# Substitutions in a minibinder against a DUF1036 domain-containing protein

The target was a DUF1036 domain-containing protein from Pseudomonadota.

Target sequence: MRRFLILLATLSIVYAPNAAQAWFKFRNKTSATVWVSFLWYSPGCSDGGDWTKKGWWKLEPGQIKTVFGGDLQSVNTYYYYYAESSDGTKWSGPFNICVPPSAYEWCINTCCSPTCRTVGFREKYIGSYNNYTVNLVK

Starting minibinder: QKETKRKLRKVQRKSRKLLKKRMYWLAKKKKAKAEKAAGGGKETEEKLEKAYEKLKVLERQFNLALREIYNLDQQLKEEQAQQQ

Computed backbone of the complex, before any changes:
């Protein structure tokens, strides 16, 4: 009896799996330990300003870490970071922002005294990509 | 201090105008992406490319305005602290 083969086959509805999530990553391609701080557009941030800054991701040589898991294109096509290595190398730029010595997640306007310091954040344009990796090289 | 507050208000107004333009082109980009997922052709690709190019410029200008607001806000805080 071929009665229900077609019905059962047509009723085996699969749910759509989640699409791959967007992400922003750093890869340490140096031989030194690197620490990264990351900044993204965050409108209405609770501590003031429209940006969130977060750090420090510690990356051993060859290590890769995800620093942001949102939809990059819906947030902003420009992202900012600062990185420094144990050998004195810095990845910096002209956007001078207050950062603490320890792990943090703050709105951009938050600073501390006397232990915070100002470092220059570097701009990164991600084009049309929803996933992006910065390779930290000397 | 009065000059710093004046500059801050001016850049804040600029950033709000840029935000409105950014919201417009974000909506255009979202619509074009949905059309592409539904099987859009050359015209949809052209709409999407245009939205990316508009947003590249607008978000650059917007982010520069926000950076200036941050710098002016820090300067104002320093000036106010010196008046204590």
């Amino acid at each position: 009896m071929r009665r229900f083969l077609i019905l059962l086959a047509t009723l085996s509805i699969v749910y759509a799996p989640n699409a791959a999530q967007a992400w922003f990553k750093f890869r340490n391609k140096t031989s030194a330990t690197v620490w990264v701080s990351f900044l993204w557009y965050s409108p209405g941030c609770s501590d003031g300003g429209d940006w969130t800054k977060k750090g420090w991701w510690k990356l051993e040589p060859g290590q890769i870490k995800t620093v942001f898991g949102g939809d990059l294109q819906s947030v902003n096509t420009y992202y900012y970071y600062y990185a420094e290595s144990s050998d004195g190398t810095k990845w910096s730029g002209p956007f001078n922002i207050c950062v603490p010595p320890s792990a943090y997640e703050w709105c951009i306007n938050t600073c501390c005294s006397p232990t915070c310091r100002t470092v220059g954040f570097r701009e990164k344009y991600i084009g049309s990509y929803n996933n992006y990796t910065v390779n930290l090289v000397k | 201090q009065k000059e710093t507050k004046r500059k801050l208000r001016k850049v804040q107004r600029k950033s709000r105008k840029l935000l409105k333009k950014r919201m417009y082109w974000l909506a255009k980009k979202k619509k074009a992406k949905a059309e592409k997922a539904a099987g859009g052709g050359k015209e949809t690709e052209e709409k999407l490319e245009k939205a990316y190019e508009k947003l590249k410029v607008l978000e650059r200008q917007f982010n520069l305005a926000l950076r200036e607001i941050y710098n002016l806000d820090q300067q104002l805080k320093e000036e106010q602290a010196q008046q204590q």

All structures and effects on binding described here were computed, not measured experimentally.

## 1. L66E

L66E came out far ahead of the starting design in the prediction and became the running best. In the binder's second helix, Leu66 had rested against target Tyr41 and Trp51. Glutamate stayed against Trp51 and hydrogen-bonded to it, while binder Asn63 gained a hydrogen bond to target Tyr80 and binder Leu64 met target Phe95. A polar residue apparently suited this site, despite the like charge of target Asp50 nearby.

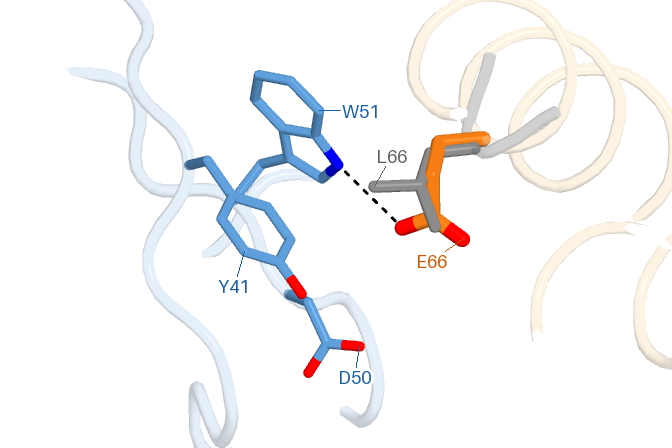
L66E beside target Tyr41, Asp50 and Trp51, with the old side chain gray, the new one orange and target residues blue. Each close-up shows one of several predicted models, with close polar atoms joined by dashes; only those that persist from model to model count as bonds in the text.

## 2. L26Y+Y70V

The predicted effect of L26Y+Y70V was negative, and the pair was dropped. Tyr26, in the binder's first helix, added target Ser74 to an existing contact with Val75. In the second helix, Tyr70 had lain against target Ile97 and Ile108 and hydrogen-bonded to the Cys98 backbone, whereas valine only grazed Asn109. Binder Glu66 also lost target Trp51. These losses offer a plausible explanation, although neither substitution was tested alone.

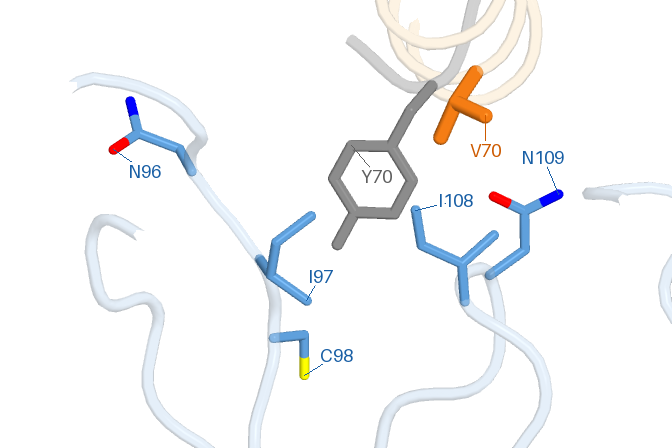
Y70V with target Ile97, Cys98, Ile108 and Asn109.

## 3. R60A+R67E

R60A+R67E fell far behind the running best in the prediction. Arg60, in the binder's second helix, had contacted target Tyr78 and formed a salt bridge with Glu123; alanine made no lasting contact. Binder residue 67 left target Phe95 for Pro114 and Thr115, but the whole binder sat differently, which obscured each substitution's contribution.

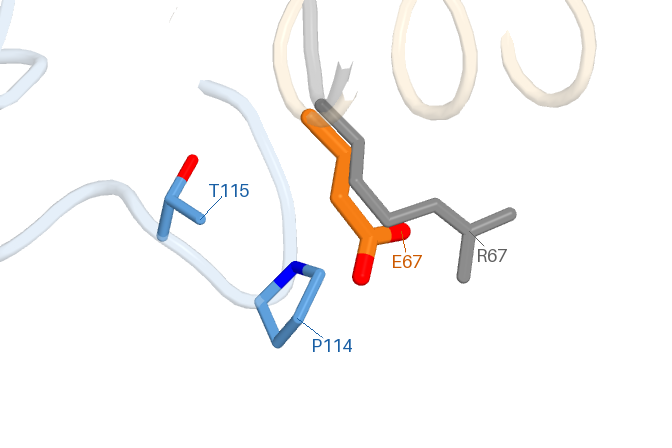
R67E near target Pro114 and Thr115, with the old binder superimposed on the new pose.

## 4. Y70F

Y70F had a strongly negative predicted effect and was discarded. Lacking the hydroxyl, phenylalanine lost the hydrogen bond to the target's Cys98 backbone and lay against Asn109 instead of Ile97 and Ile108. Binder Glu66 again lost target Trp51. The hydroxyl therefore seemed to hold the ring against the two isoleucines.

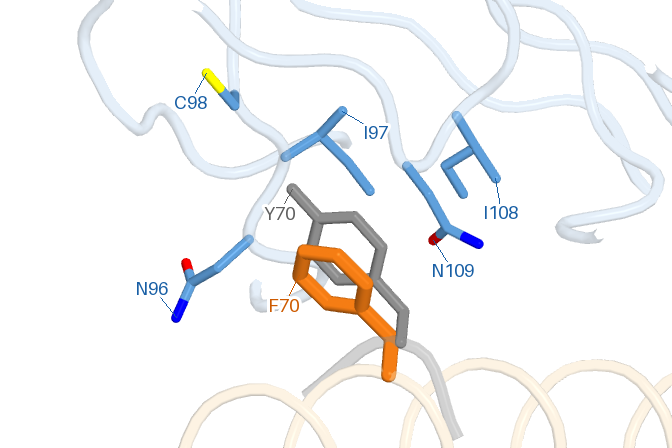
Y70F among target Ile97, Cys98, Ile108 and Asn109.

## 5. E59Q+Y70F

With E59Q+Y70F, the design came out far behind in the prediction. Glu59, in the binder's second helix, had sat against target Asn76 and Tyr78 and hydrogen-bonded to the side chain and backbone of Thr77. Glutamine preserved these contacts and added a bond to the target's Val75 backbone. Y70F repeated its losses from step 4 and was probably sufficient to explain the result.

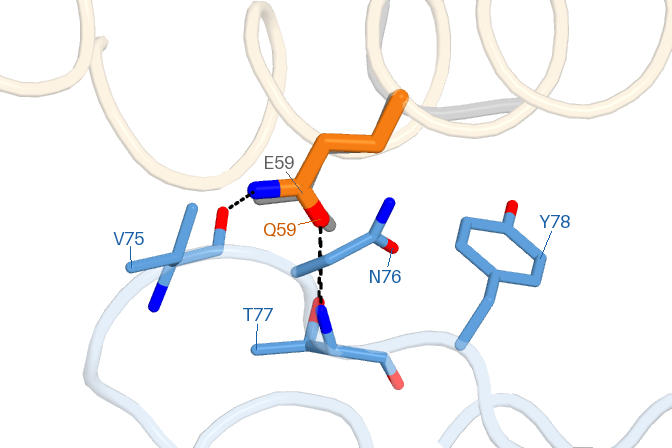
E59Q alongside target Val75, Asn76, Thr77 and Tyr78.

## 6. R60L

The predicted effect of R60L was strongly negative, leaving the running best unchanged. The variant could not be placed reliably on the target, so its contacts were unknown. Leucine cannot replace arginine's salt bridge to target Glu123, which suggested that the positive charge mattered.

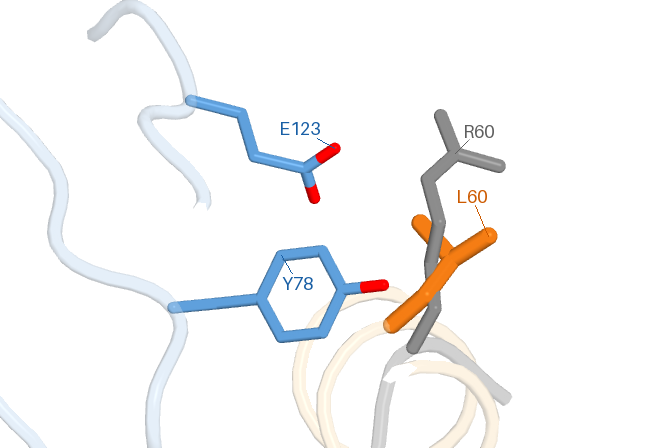
R60L near target Tyr78 and Glu123, with the variant overlaid on the earlier design's pose.

## 7. E59H+D73H

E59H+D73H came out behind in the prediction and was not retained. Binder His59 kept the hydrogen bonds to target Thr77, and His73, further along the second helix, only brushed target Asn109, as aspartate had. The contacts did not explain the decline.

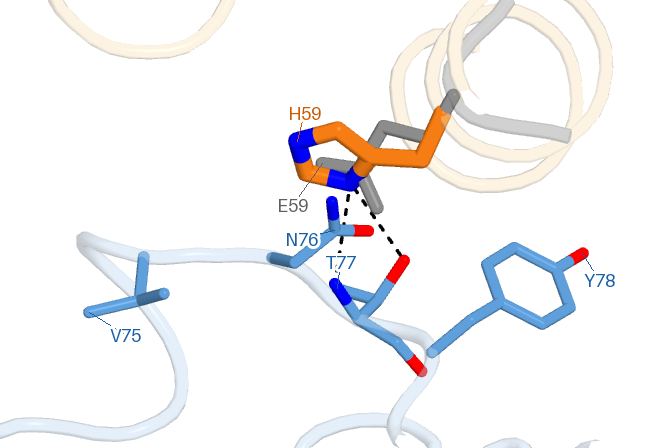
E59H with target Asn76, Thr77 and Tyr78.

## 8. E59K+R67F

For E59K+R67F the predicted effect was negative, and the running best stood. Binder Arg67 had contacted target Phe95, whereas phenylalanine also reached Leu39, Trp51, Tyr80 and Ile108, a hydrophobic cluster suited to an aromatic ring. Binder Lys59, however, lost the hydrogen bonds to target Thr77, and contacts with target Gln73 and Ser128 were reduced elsewhere. These losses may have outweighed the added packing.

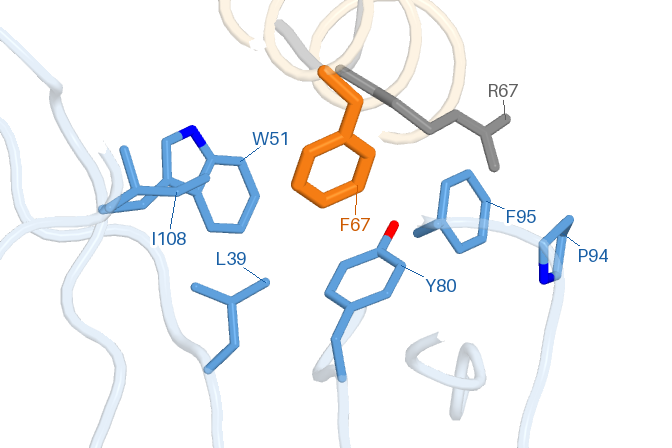
R67F among target Leu39, Trp51, Tyr80, Phe95 and Ile108.

## 9. E59H+R67V

The prediction put E59H+R67V far behind the running best. Binder His59 again bonded to target Thr77, and Val67 still touched target Phe95, so the contacts gave no clear cause. Comparison with step 7 hinted that valine, which is short and poorly suited to helices, carried a cost, although those variants also differed at position 73.

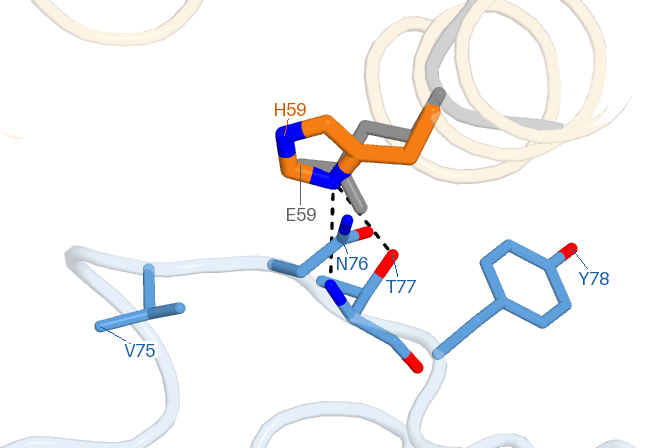
E59H beside the target segment from Val75 to Tyr78.

## 10. R60M+Y70A

R60M+Y70A had a strongly negative predicted effect and was set aside. No dependable bound arrangement emerged. Methionine lacks the charge that had paired with target Glu123, and alanine lacks the ring and hydroxyl that had engaged target Ile97, Ile108 and Cys98; either loss could have been responsible.

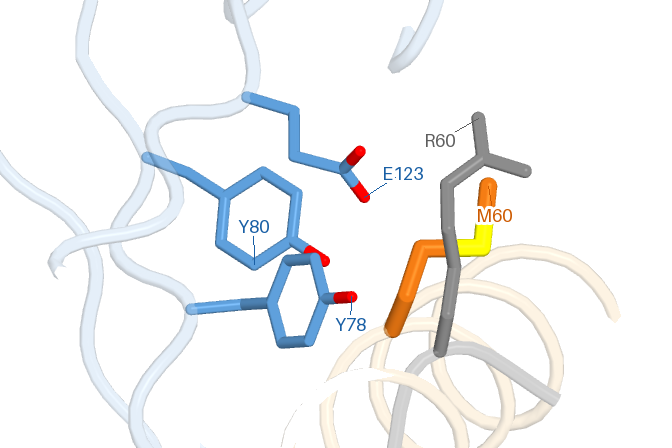
R60M near target Tyr78, Tyr80 and Glu123, with the variant placed in the earlier design's pose.

## 11. R22K+D73H

R22K+D73H came out ahead in the prediction and joined L66E in the running best. In the binder's first helix, Lys22 kept arginine's hydrogen bond to the target's Val75 backbone and added contact with Asn76. Binder His73 now settled against target Asn109, which aspartate had scarcely reached. Either added contact could have contributed.

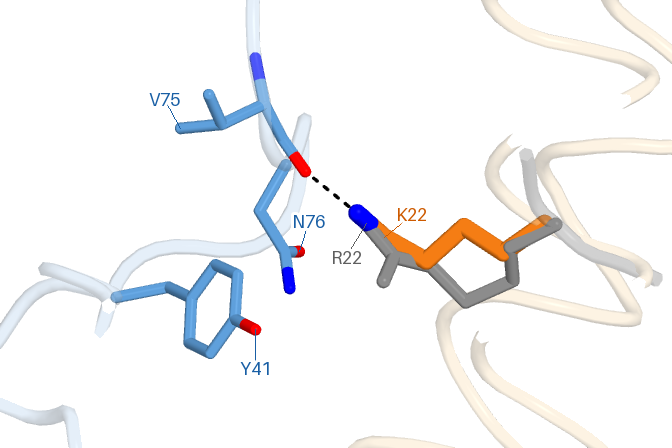
R22K with target Tyr41, Val75 and Asn76.

## 12. K29R+H73M

Relative to this running best, the predicted effect of K29R+H73M was negative. Arg29, in the binder's first helix, reproduced lysine's hydrogen bonds to the side chain and backbone of target Gln73. Binder Met73 had less contact with target Asn109 than histidine did, a small difference that did not clearly account for the outcome.

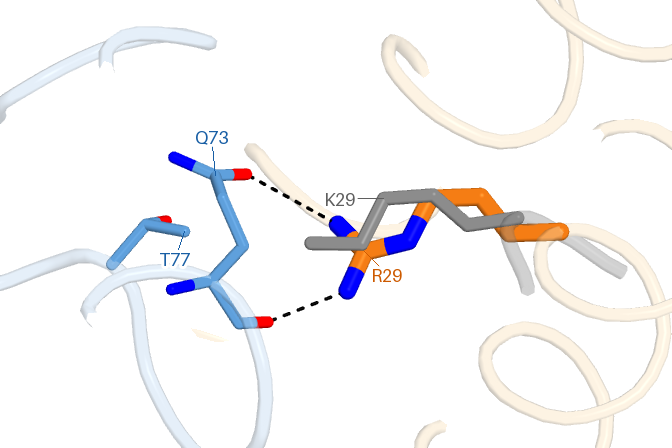
K29R beside target Gln73 and Thr77.

## 13. R60K+H73R

R60K+H73R came out about level in the prediction and was not adopted. Binder Lys60 preserved both the contact with target Tyr78 and the salt bridge to Glu123, supporting the inference that this position needed a positive charge more than arginine specifically. Binder Arg73 exchanged contact with target Asn109 for a hydrogen bond to the Gly48 backbone.

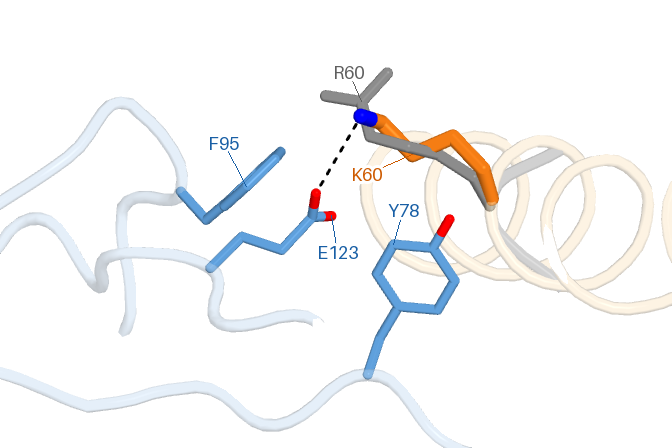
R60K with target Tyr78, Phe95 and Glu123.

## 14. K22Y

K22Y fell behind the running best in the prediction. Tyrosine leaned on target Val75 but gave up lysine's backbone hydrogen bond there and its contact with Asn76. Binder His73 also lost its packing against target Asn109. The bulky ring may have fitted this target loop less well than a flexible chain.

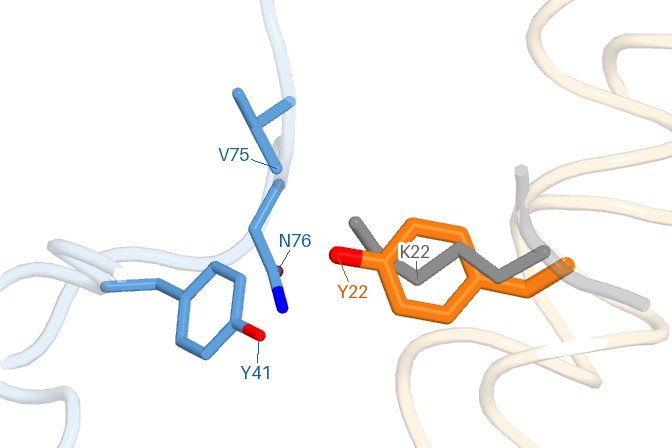
K22Y near target Tyr41, Val75 and Asn76.

## 15. R67F+H73K

The predicted effect of R67F+H73K was positive, and both substitutions entered the running best. Where binder Arg67 had touched target Trp51 and Phe95, phenylalanine also engaged Leu39, Tyr80 and Ile108. Binder Lys73 only skimmed target Gly48 and Asn109. Filling the hydrophobic cluster, this time with binder Glu59 intact, was the likelier source of the gain, although R67F was not isolated.

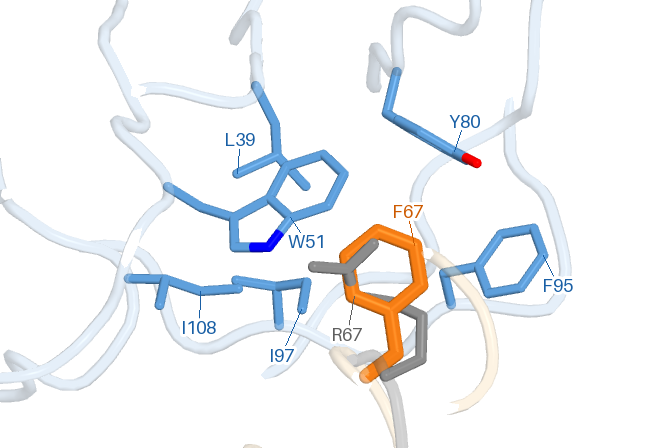
R67F with target Leu39, Trp51, Tyr80, Phe95, Ile97 and Ile108.

## 16. E66N

E66N was roughly neutral in the prediction, so glutamate stayed. Asparagine remained against target Trp51, losing the hydrogen bond but also the like-charge encounter with target Asp50. These changes may have cancelled, or polarity may have mattered more than that particular bond.

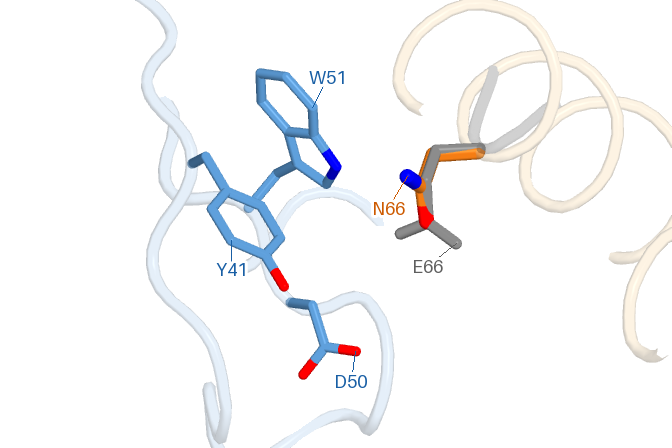
E66N beside target Tyr41, Asp50 and Trp51.

## 17. K22G+K56M

K22G+K56M left the prediction essentially unchanged and was not carried forward. Met56, in the binder's second helix, lay against target Tyr125 as lysine had, and its main chain kept the hydrogen bond to target Tyr78. Binder Gly22 made no persistent contact, suggesting that the bond to target Val75 was dispensable and that its loss alone did not explain step 14.

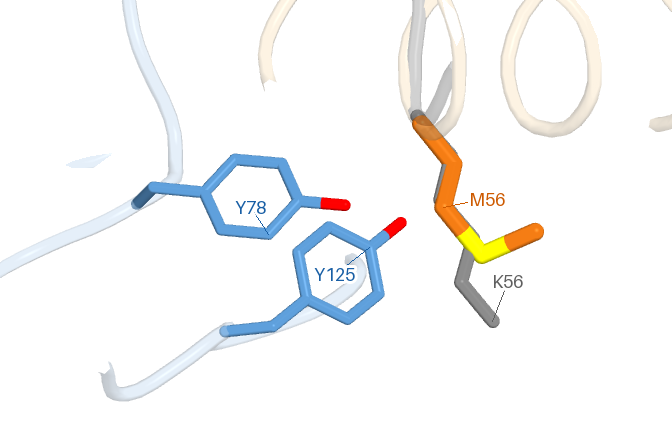
K56M with target Tyr78 and Tyr125.

## 18. N63L+Q74D

N63L+Q74D, both in the binder's second helix, came out far behind in the prediction. Leu63 touched target Tyr41, Trp51, Tyr78 and Tyr80 but could not make asparagine's hydrogen bonds to Asn76 and Tyr80. Binder Asp74 lost glutamine's bond to the target's Asn109 backbone, and binder Lys22, Lys29 and Glu66 also lost hydrogen bonds. Added hydrophobic contact apparently did not compensate, although the cost could not be assigned to either substitution.

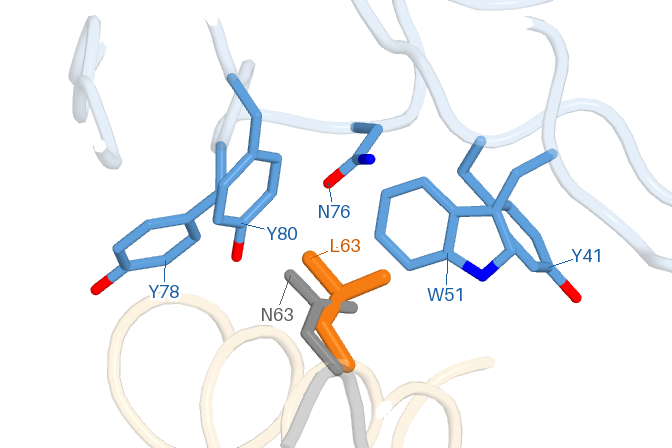
N63L among target Tyr41, Trp51, Asn76, Tyr78 and Tyr80.

## The resulting design and the target's preferences

The best design overall was that of step 15. It carried R22K+L66E+R67F+D73K relative to the start and came out far ahead of it in the prediction.

Final sequence: QKETKRKLRKVQRKSRKLLKKKMYWLAKKKKAKAEKAAGGGKETEEKLEKAYEKLKVLERQFNLAEFEIYNLKQQLKEEQAQQQ

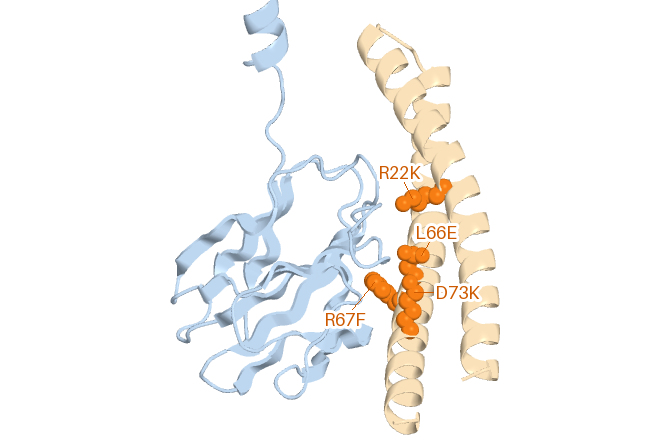
The final complex, with the target pale blue, the binder pale orange and side chains differing from the start as orange spheres.

The binder's second helix carried most of the modelled interface. The predictions most clearly favored tyrosine at position 70, bonded to the target's Cys98 backbone; arginine or lysine at 60, paired with target Glu123; and glutamate or asparagine over leucine at 66, beside target Trp51. Paired substitutions gave less direct support for phenylalanine at 67 in the target's hydrophobic cluster, and for hydrogen bonds from binder Glu59, Asn63 and Gln74. Binder positions 22, 56 and 73 appeared more tolerant.

The predictions argued against removing the binder's Tyr70 hydroxyl, neutralizing position 60 or placing tyrosine at 22. Variants with histidine or lysine at 59, valine or glutamate at 67, or N63L+Q74D also came out behind. Overall, the predictions favored a binder that filled the target's hydrophobic cluster while preserving the salt bridge and hydrogen bonds around it.